Designing a minibinder against a HigA family antidote protein

The target is an addiction module antidote protein of the HigA family, from Chlorobiaceae.

Target sequence: MLPRTKMKTLHPGEILSEEFLTPMQLSSTTVAEGLNLPETEIEDILQGKRNIDADTAWRLARFFGNSAQFWFGMQMQYDLERAYEEHGEAIQREVSVFQMEE

Starting binder: SLEEFFKYVKIAEKYEIEDAQVKYFKNLAVDTYIELMEAVKAGGKVSEEERKMLEHDFIAGKGIYISYVKRYLEFLQ

The predicted pose of the binder on its target:
Amino acid sequence: MLPRTKMKTLHPGEILSEEFLTPMQLSSTTVAEGLNLPETEIEDILQGKRNIDADTAWRLARFFGNSAQFWFGMQMQYDLERAYEEHGEAIQREVSVFQMEE
Amino acid sequence: SLEEFFKYVKIAEKYEIEDAQVKYFKNLAVDTYIELMEAVKAGGKVSEEERKMLEHDFIAGKGIYISYVKRYLEFLQ
């Protein structure tokens, strides 16, 4: 459960929708055709039901003219934040920092 | 554009925003700006295609950061 003062972690699909598709007036159909991917796959990403994998990141980069690292980096950040929210306390209990002797 | 980015950086500092995604997009915008400026200084040594890619990354990163700070401020209300 997220703390009251913590904003919900946003899936990269919401960024794709609000920062790319809406301002450019693009439909999921147009994007799917441009990426040569099934429309259902794009719709799932936009709804946060499907993650952007490396192949999709390269397709988005080609289509929008930016880097694959831009798209895949957003997904990486989302995945790390979600993992920490779900498992962070357990990880800190179960895994110790490796200690090197001098 | 860059002035607008720094305006929101100051707003985020004023409100002491520590959200991890806000910090990520701030760093993304800063890093892409630095890369873009280095590409501009390099002139013809960097392809037009690579320069345009960096420019698109910077513009998008800046926009996402600003949008994220706005969302955070709305969340605080």

All structures and binding effects here are computed, and it would take experiments to confirm them.

1. What do the substitutions D57N and G61W do to the starting binder, our first reference? In its third helix, D57 hydrogen-bonds to target S67 and rests against target F70, which G61 only grazes. The modelled interface deteriorates sharply, and the mutant cannot be placed reliably. Losing the charge may weaken the hydrogen bonds, or tryptophan may not fit where glycine sat.

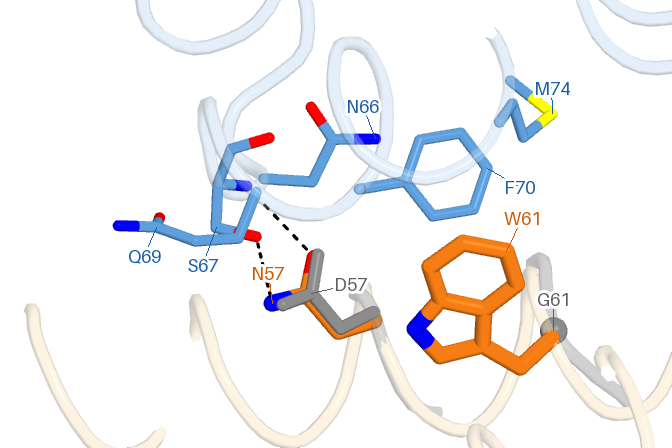
D57N and G61W near target N66, S67 and F70, with old side chains gray, new ones orange and target residues blue. Throughout, dashed lines are the polar contacts of just the one model drawn; a bond that most other predictions lack is treated as absent in the text.

2. How about M53F with A60I? On the same helix, M53 lies against target loop residues N66 and S67, and A60 against target F20 and F70. This mutant scores far below the reference. With no dependable binding mode to inspect, one can only suspect that the rigid ring or the branched isoleucine fits poorly.

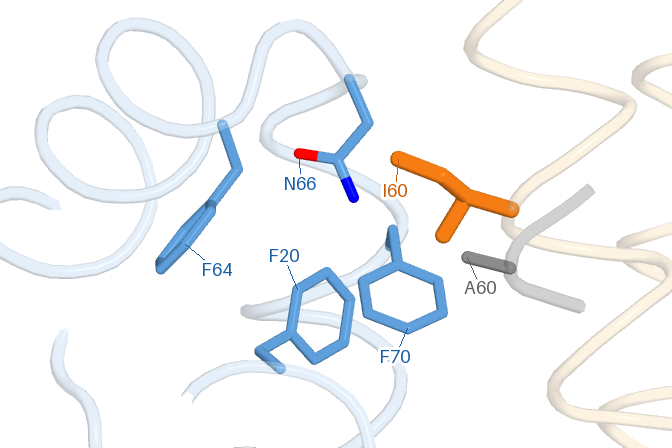
A60I beside target F20, F64, N66 and F70.

3. What happens with H56R, A60F and E74R? H56 touches target G65 and N66, hydrogen-bonding to the G65 backbone. A60 faces target F20 and F70, and E74 has no lasting partner. The modelled interface improves, and all three substitutions enter the new reference. R56 bonds to the backbone of target F64, while F60 meets target F20, N66 and F70, and binder D57 adds a hydrogen bond to that N66. A ring filling space between the target's phenylalanines is a plausible reason, though no substitution is tested alone.

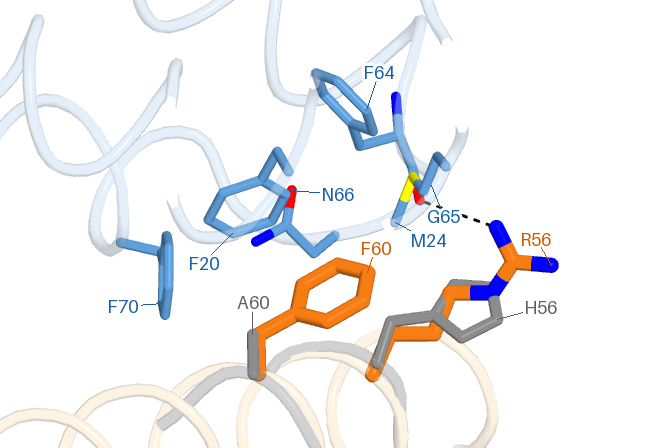
A60F and H56R among target F20, F64, G65, N66 and F70.

4. What follows from I64R, F75L and L76F? Binder I64 sits among target I15, E19, F20 and F70. F75 lies along target P3 through M7, and L76 brushes that P3. The score falls far below the reference, and no trustworthy complex emerges. Pushing a charged arginine into a largely hydrophobic patch is a likely cause, although the other two may contribute.

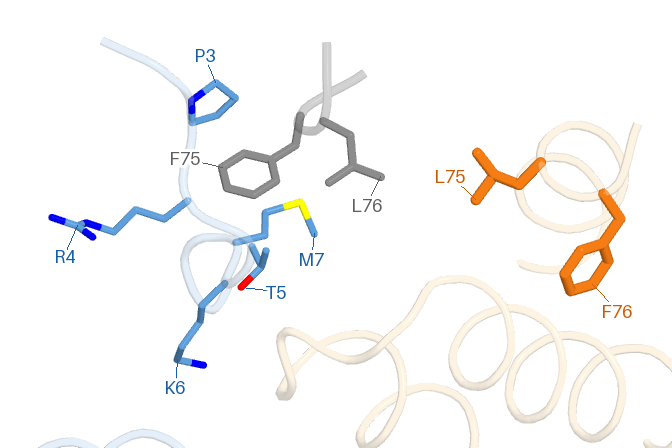
F75L and L76F by target P3 through M7, with the mutant laid onto the earlier design's pose.

5. Where do L28Y and Y72L lead? L28, in the binder's second helix, touches target F70, and Y72, in the third, touches target M7. The modelled interface deteriorates greatly. Both new residues keep those partners, but binder D57 loses target F70, and binder F75 loses target P3 and K6. The bulkier tyrosine may nudge the helices out of place, though the contacts hardly explain so large a drop.

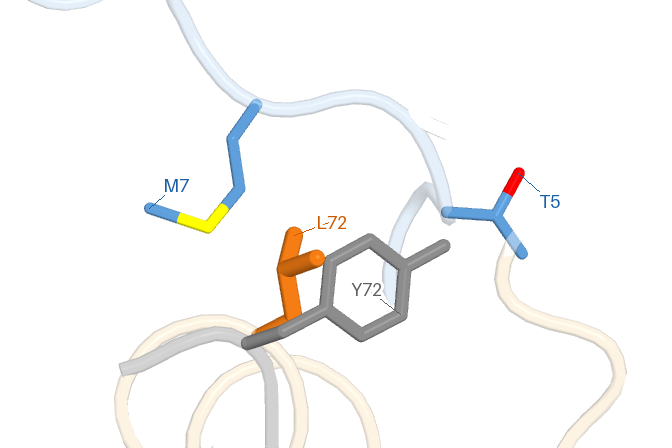
Y72L near target T5 and M7.

6. And F25W together with I64N? Both binder positions touch target I15, with F25 also reaching target M74, and I64 target E19, F20 and F70. The mutant lands far below the reference. W25 keeps its partners and adds target F70, but N64 is left skimming all four of its own. A small polar amide probably leaves this hydrophobic patch poorly covered.

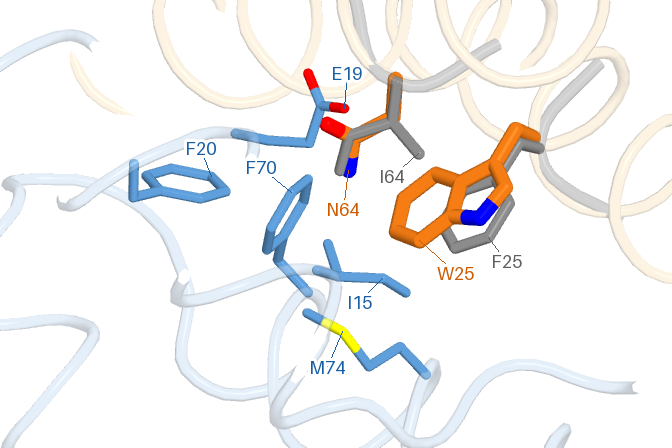
I64N and F25W facing target I15, E19, F20, F70 and M74.

7. What comes of Q21V, M53Y and F60W? Q21, in the second helix, touches target T9 and hydrogen-bonds to the backbone of target L10. M53 meets target N66 and S67, and F60 target F20, N66 and F70. The modelled interface deteriorates badly. Valine cannot make the L10 bond, Y53 trades target S67 for G65, and W60 adds target F64. Binder Y24 and D57 lose their bonds to target G73 and N66, respectively. Although new contacts appear, they seem not to replace the original polar ones.

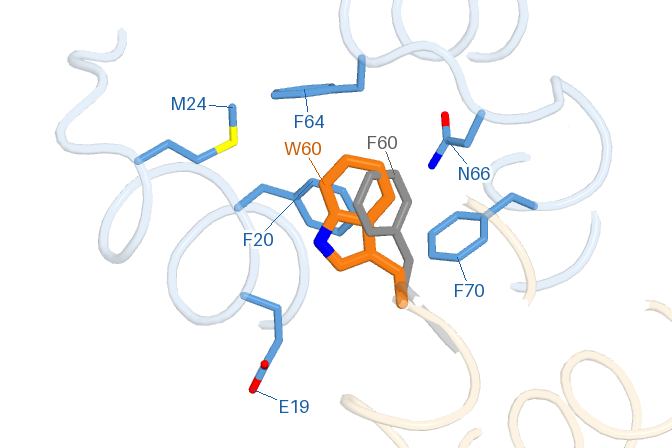
F60W among target F20, M24, F64, N66 and F70.

8. How do Y24F, L28H and R56K compare? Binder Y24 touches target Q77 and hydrogen-bonds to the backbone of target G73. L28 meets target F70, and R56 bonds to the backbone of target F64. This combination scores below the reference. All three new side chains still touch the target, but both backbone bonds are gone. Phenylalanine lacks the hydroxyl and lysine the broad guanidinium group, which may account for the decline.

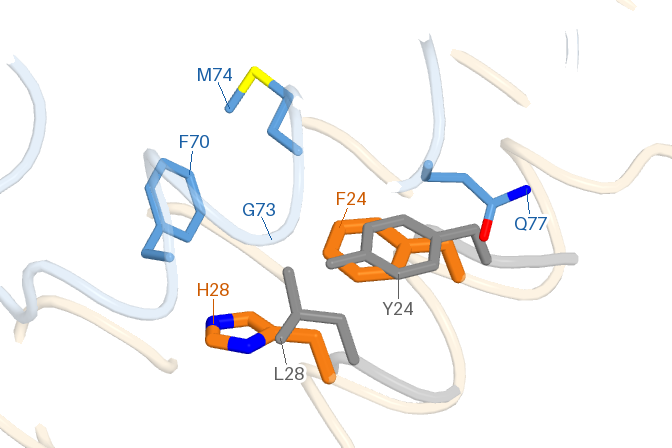
Y24F and L28H near target F70, G73, M74 and Q77.

9. What is the effect of M53S and Y72E? M53 covers target N66 and S67, while Y72 leans on target M7. The modelled interface deteriorates. S53 reaches only N66, and E72 still touches M7. A shorter side chain at one site and a charge beside methionine at the other probably bury less nonpolar surface.

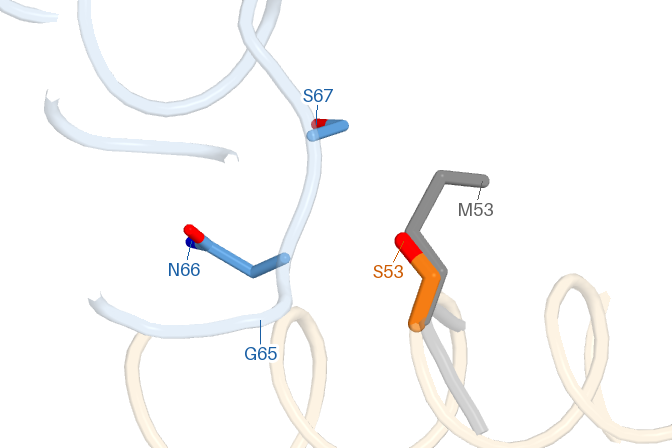
M53S beside target G65, N66 and S67.

10. What about F25Y, E49Y and F60S? F25 contacts target I15 and M74, E49 just brushes target R62, and F60 meets target F20, N66 and F70. The result ranks below the reference. Y25 loses M74, Y49 stays marginal, and S60 loses N66. Nearby, binder R56 switches its bond from target F64 to G65, and binder D57 stops bonding to target N66. The ring at position 60 may help hold its neighbours in place.

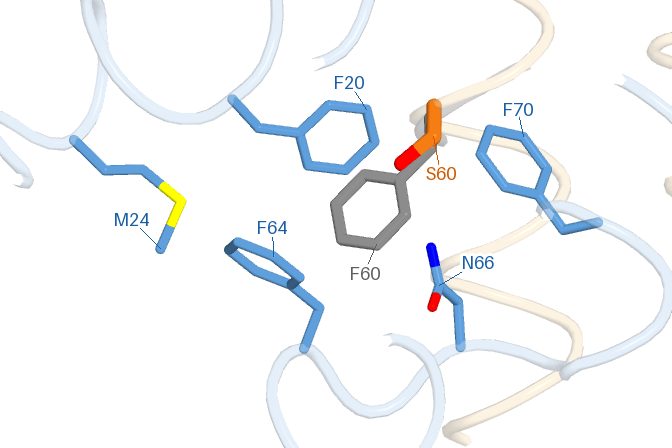
F60S among target F20, F64, N66 and F70.

11. Do D19Q and F75M move the score? D19, in the loop before the binder's second helix, grazes target M7, while F75 spans target P3 through M7. The modelled interface holds about level, and the reference stays. M75 keeps only target T5, but Q19 hydrogen-bonds to target T9 and the M7 backbone. A gain may offset a loss, or neither site may matter much.

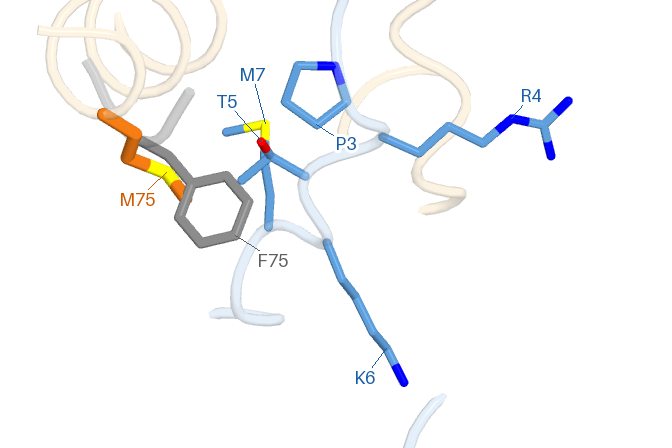
F75M along target P3 through M7.

12. How does the binder respond to F60V, G61S and R71K? F60 sits against target F20, N66 and F70, with G61 at the fringe of F70. R71 touches target L10 and forms a salt bridge with target E18. The mutant scores well below the reference, a large drop. K71 keeps the bridge but loses L10, and S61 makes little contact. V60 loses N66, and the bonds from binder R56 to target F64 and binder D57 to target N66 disappear, again suggesting that the ring supports them.

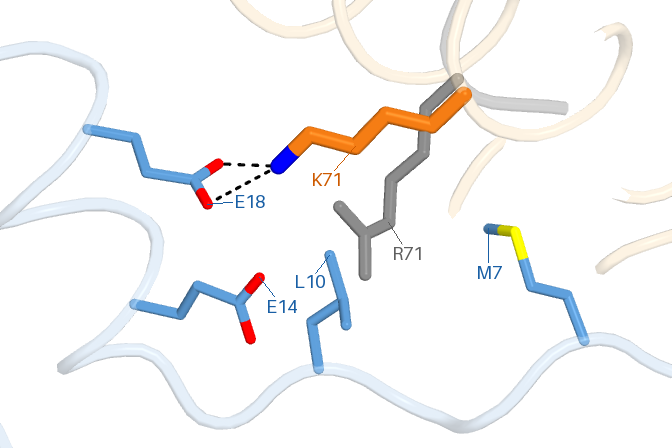
R71K near target M7, L10, E14 and E18.

13. What do I17D and G61A bring? I17, in the first helix, makes no consistent target contact, and G61 only skims target F70. The modelled interface improves, making this mutant the reference, with both substitutions carried forward. Neither new residue gains a partner, yet binder Q21 adds a hydrogen bond to target Q77, and binder Y24 settles against target M74. The effect is probably indirect: alanine favors helices more than glycine does, and aspartate may suit an exposed position.

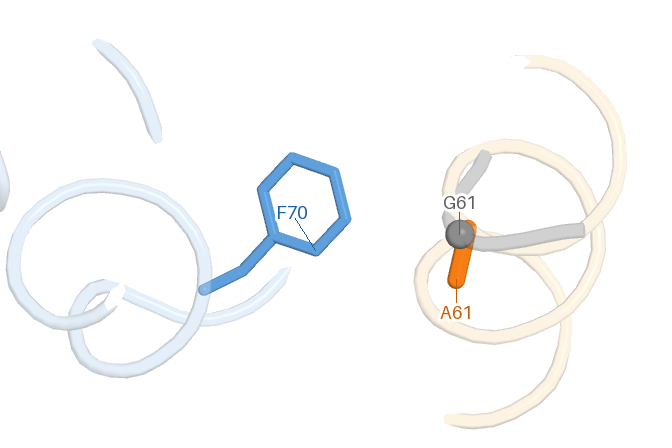
G61A beside target F70.

14. What results from R71Y and Y72L? Both binder residues touch target M7, and R71 also meets target L10 and forms salt bridges with target E14 and E18. The pair scores below the reference. Each new residue contacts only M7, and binder Q21 loses its bond to target Q77. Tyrosine may be awkward beside the glutamates, or the ring at 72 may be missed, since Y72L also appears in the fifth mutant.

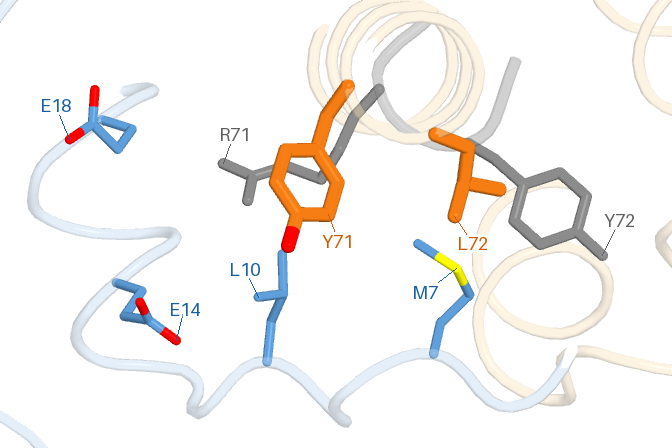
R71Y and Y72L near target M7, L10, E14 and E18.

15. How do D19P, D57E and F60I play out? D19 brushes target M7. D57 hydrogen-bonds to target N66 and S67 and touches target F70, while F60 meets target F20, F64, N66 and F70. The modelled interface deteriorates steeply. P19 rests on M7, but E57 keeps only the S67 bonds and I60 loses F64. Binder Q21 and Y24 also lose hydrogen bonds. Glutamate's extra carbon and the missing ring may upset a closely fitted site.

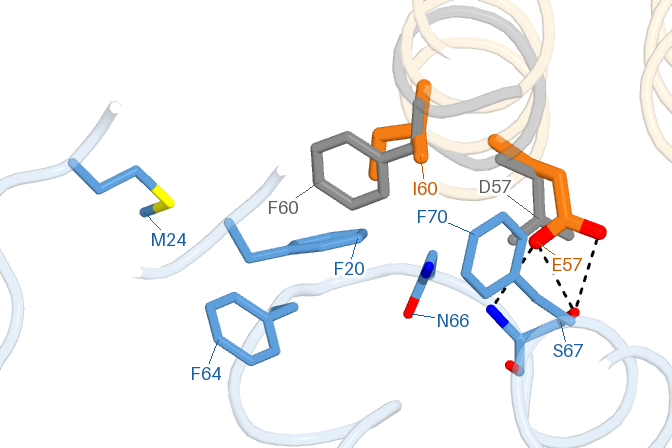
F60I and D57E near target F20, F64, N66, S67 and F70.

16. What changes with D19Q, A61G and R71Q? D19 and A61 lightly touch target M7 and F70, respectively, and R71 bridges to target E14 and E18. The score is essentially unchanged, so the reference is kept. Q71 gives up both salt bridges, while Q19 bonds to the backbone of target M7, and binder E18 and Y72 gain bonds to target T5. These may compensate, but neither the bridges nor A61 appear indispensable.

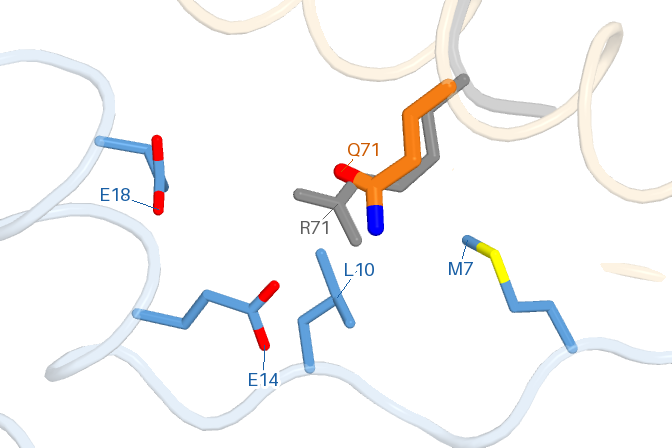
R71Q near target M7, L10, E14 and E18.

17. Where do Q21L, L28E and F60L leave the design? Q21 hydrogen-bonds to target L10 and Q77, L28 touches target F70, and F60 lies among target F20, F64, N66 and F70. Far below the reference. The binder shifts on the target: L21 finds new neighbours, including target P12 and Y78, but forms neither bond, E28 loses steady contact, and L60 loses F64. Removing a polar anchor while placing a charge beside an aromatic ring probably unseats the second helix.

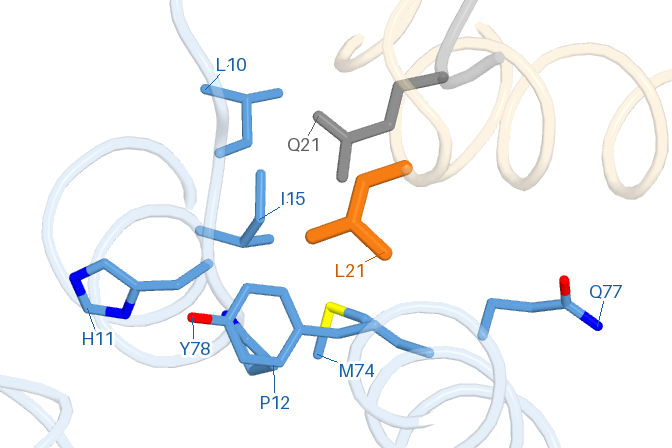
Q21L among target L10, P12, M74, Q77 and Y78.

18. What do F25I and A61L do? F25 contacts target I15 and M74, and A61 sits just at the edge of target F70. The modelled interface deteriorates severely. I25 loses I15 and scarcely reaches M74. L61 now presses on F70, while binder L28 loses that contact. Isoleucine may leave a gap, and the larger residue at 61 may crowd out its neighbour.

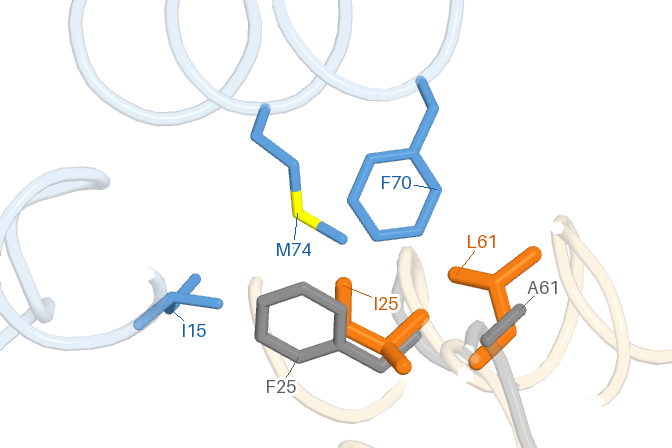
F25I and A61L near target I15, F70 and M74.

19. How do E18W and I64L fare? Binder E18, in the first helix, has no regular target partner, while I64 touches target I15, E19, F20 and F70. The mutant scores below the reference. W18 finds no partner either, and L64 keeps all four. Elsewhere, binder Q21 loses its bond to target Q77, and binder R71 its bridge to target E14. Leucine's different branching may shift the fit, but the local contacts do not settle the cause.

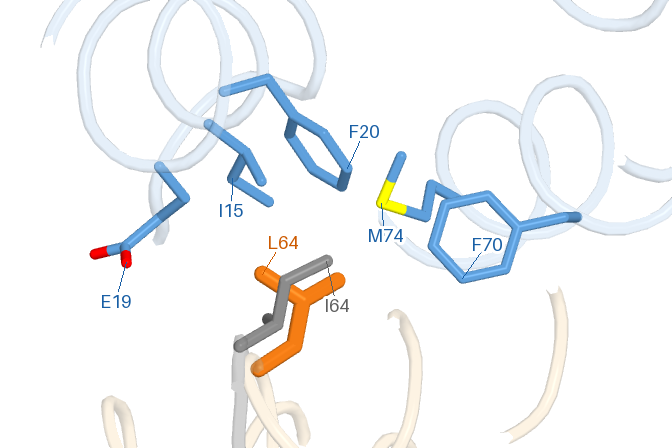
I64L among target I15, E19, F20 and F70.

The best design is the thirteenth mutant, carrying I17D, H56R, A60F, G61A and E74R. It scores far above the starting binder, and its interface is predicted with confidence.

Final binder: SLEEFFKYVKIAEKYEDEDAQVKYFKNLAVDTYIELMEAVKAGGKVSEEERKMLERDFIFAKGIYISYVKRYLRFLQ

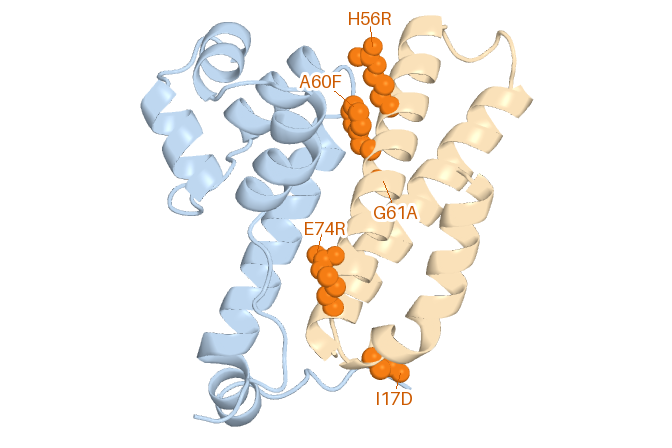
The final complex, with the target pale blue, the binder pale orange and side chains that differ from the start as orange spheres.

So what does this target want? Since every mutant combines substitutions, preferences at single positions are inferences. The predictions favor a hydrophobic centre on the binder's second and third helices: phenylalanine at 60 and isoleucine at 64 against target F20 and F70, phenylalanine at 25 against target I15 and M74, and leucine at 28 beside target F70.

Around that centre, they favor polar side chains that reach the target's backbone: binder Q21 to target L10, Y24 to G73, R56 to F64 and D57 to S67. Binder M53 covers target N66 and S67, and binder Y68 and Y72 cover target M7. Binder R71 pairs with target E14 and E18, though both it and binder F75 can be replaced at little predicted cost when D19Q is present.

The models argue against charged or polar residues at binder positions 28 and 64, anything larger than alanine at 61, trading away the phenylalanines at 25 and 60, and giving up the hydrogen bonds at 21, 24, 56 and 57 for extra nonpolar contact.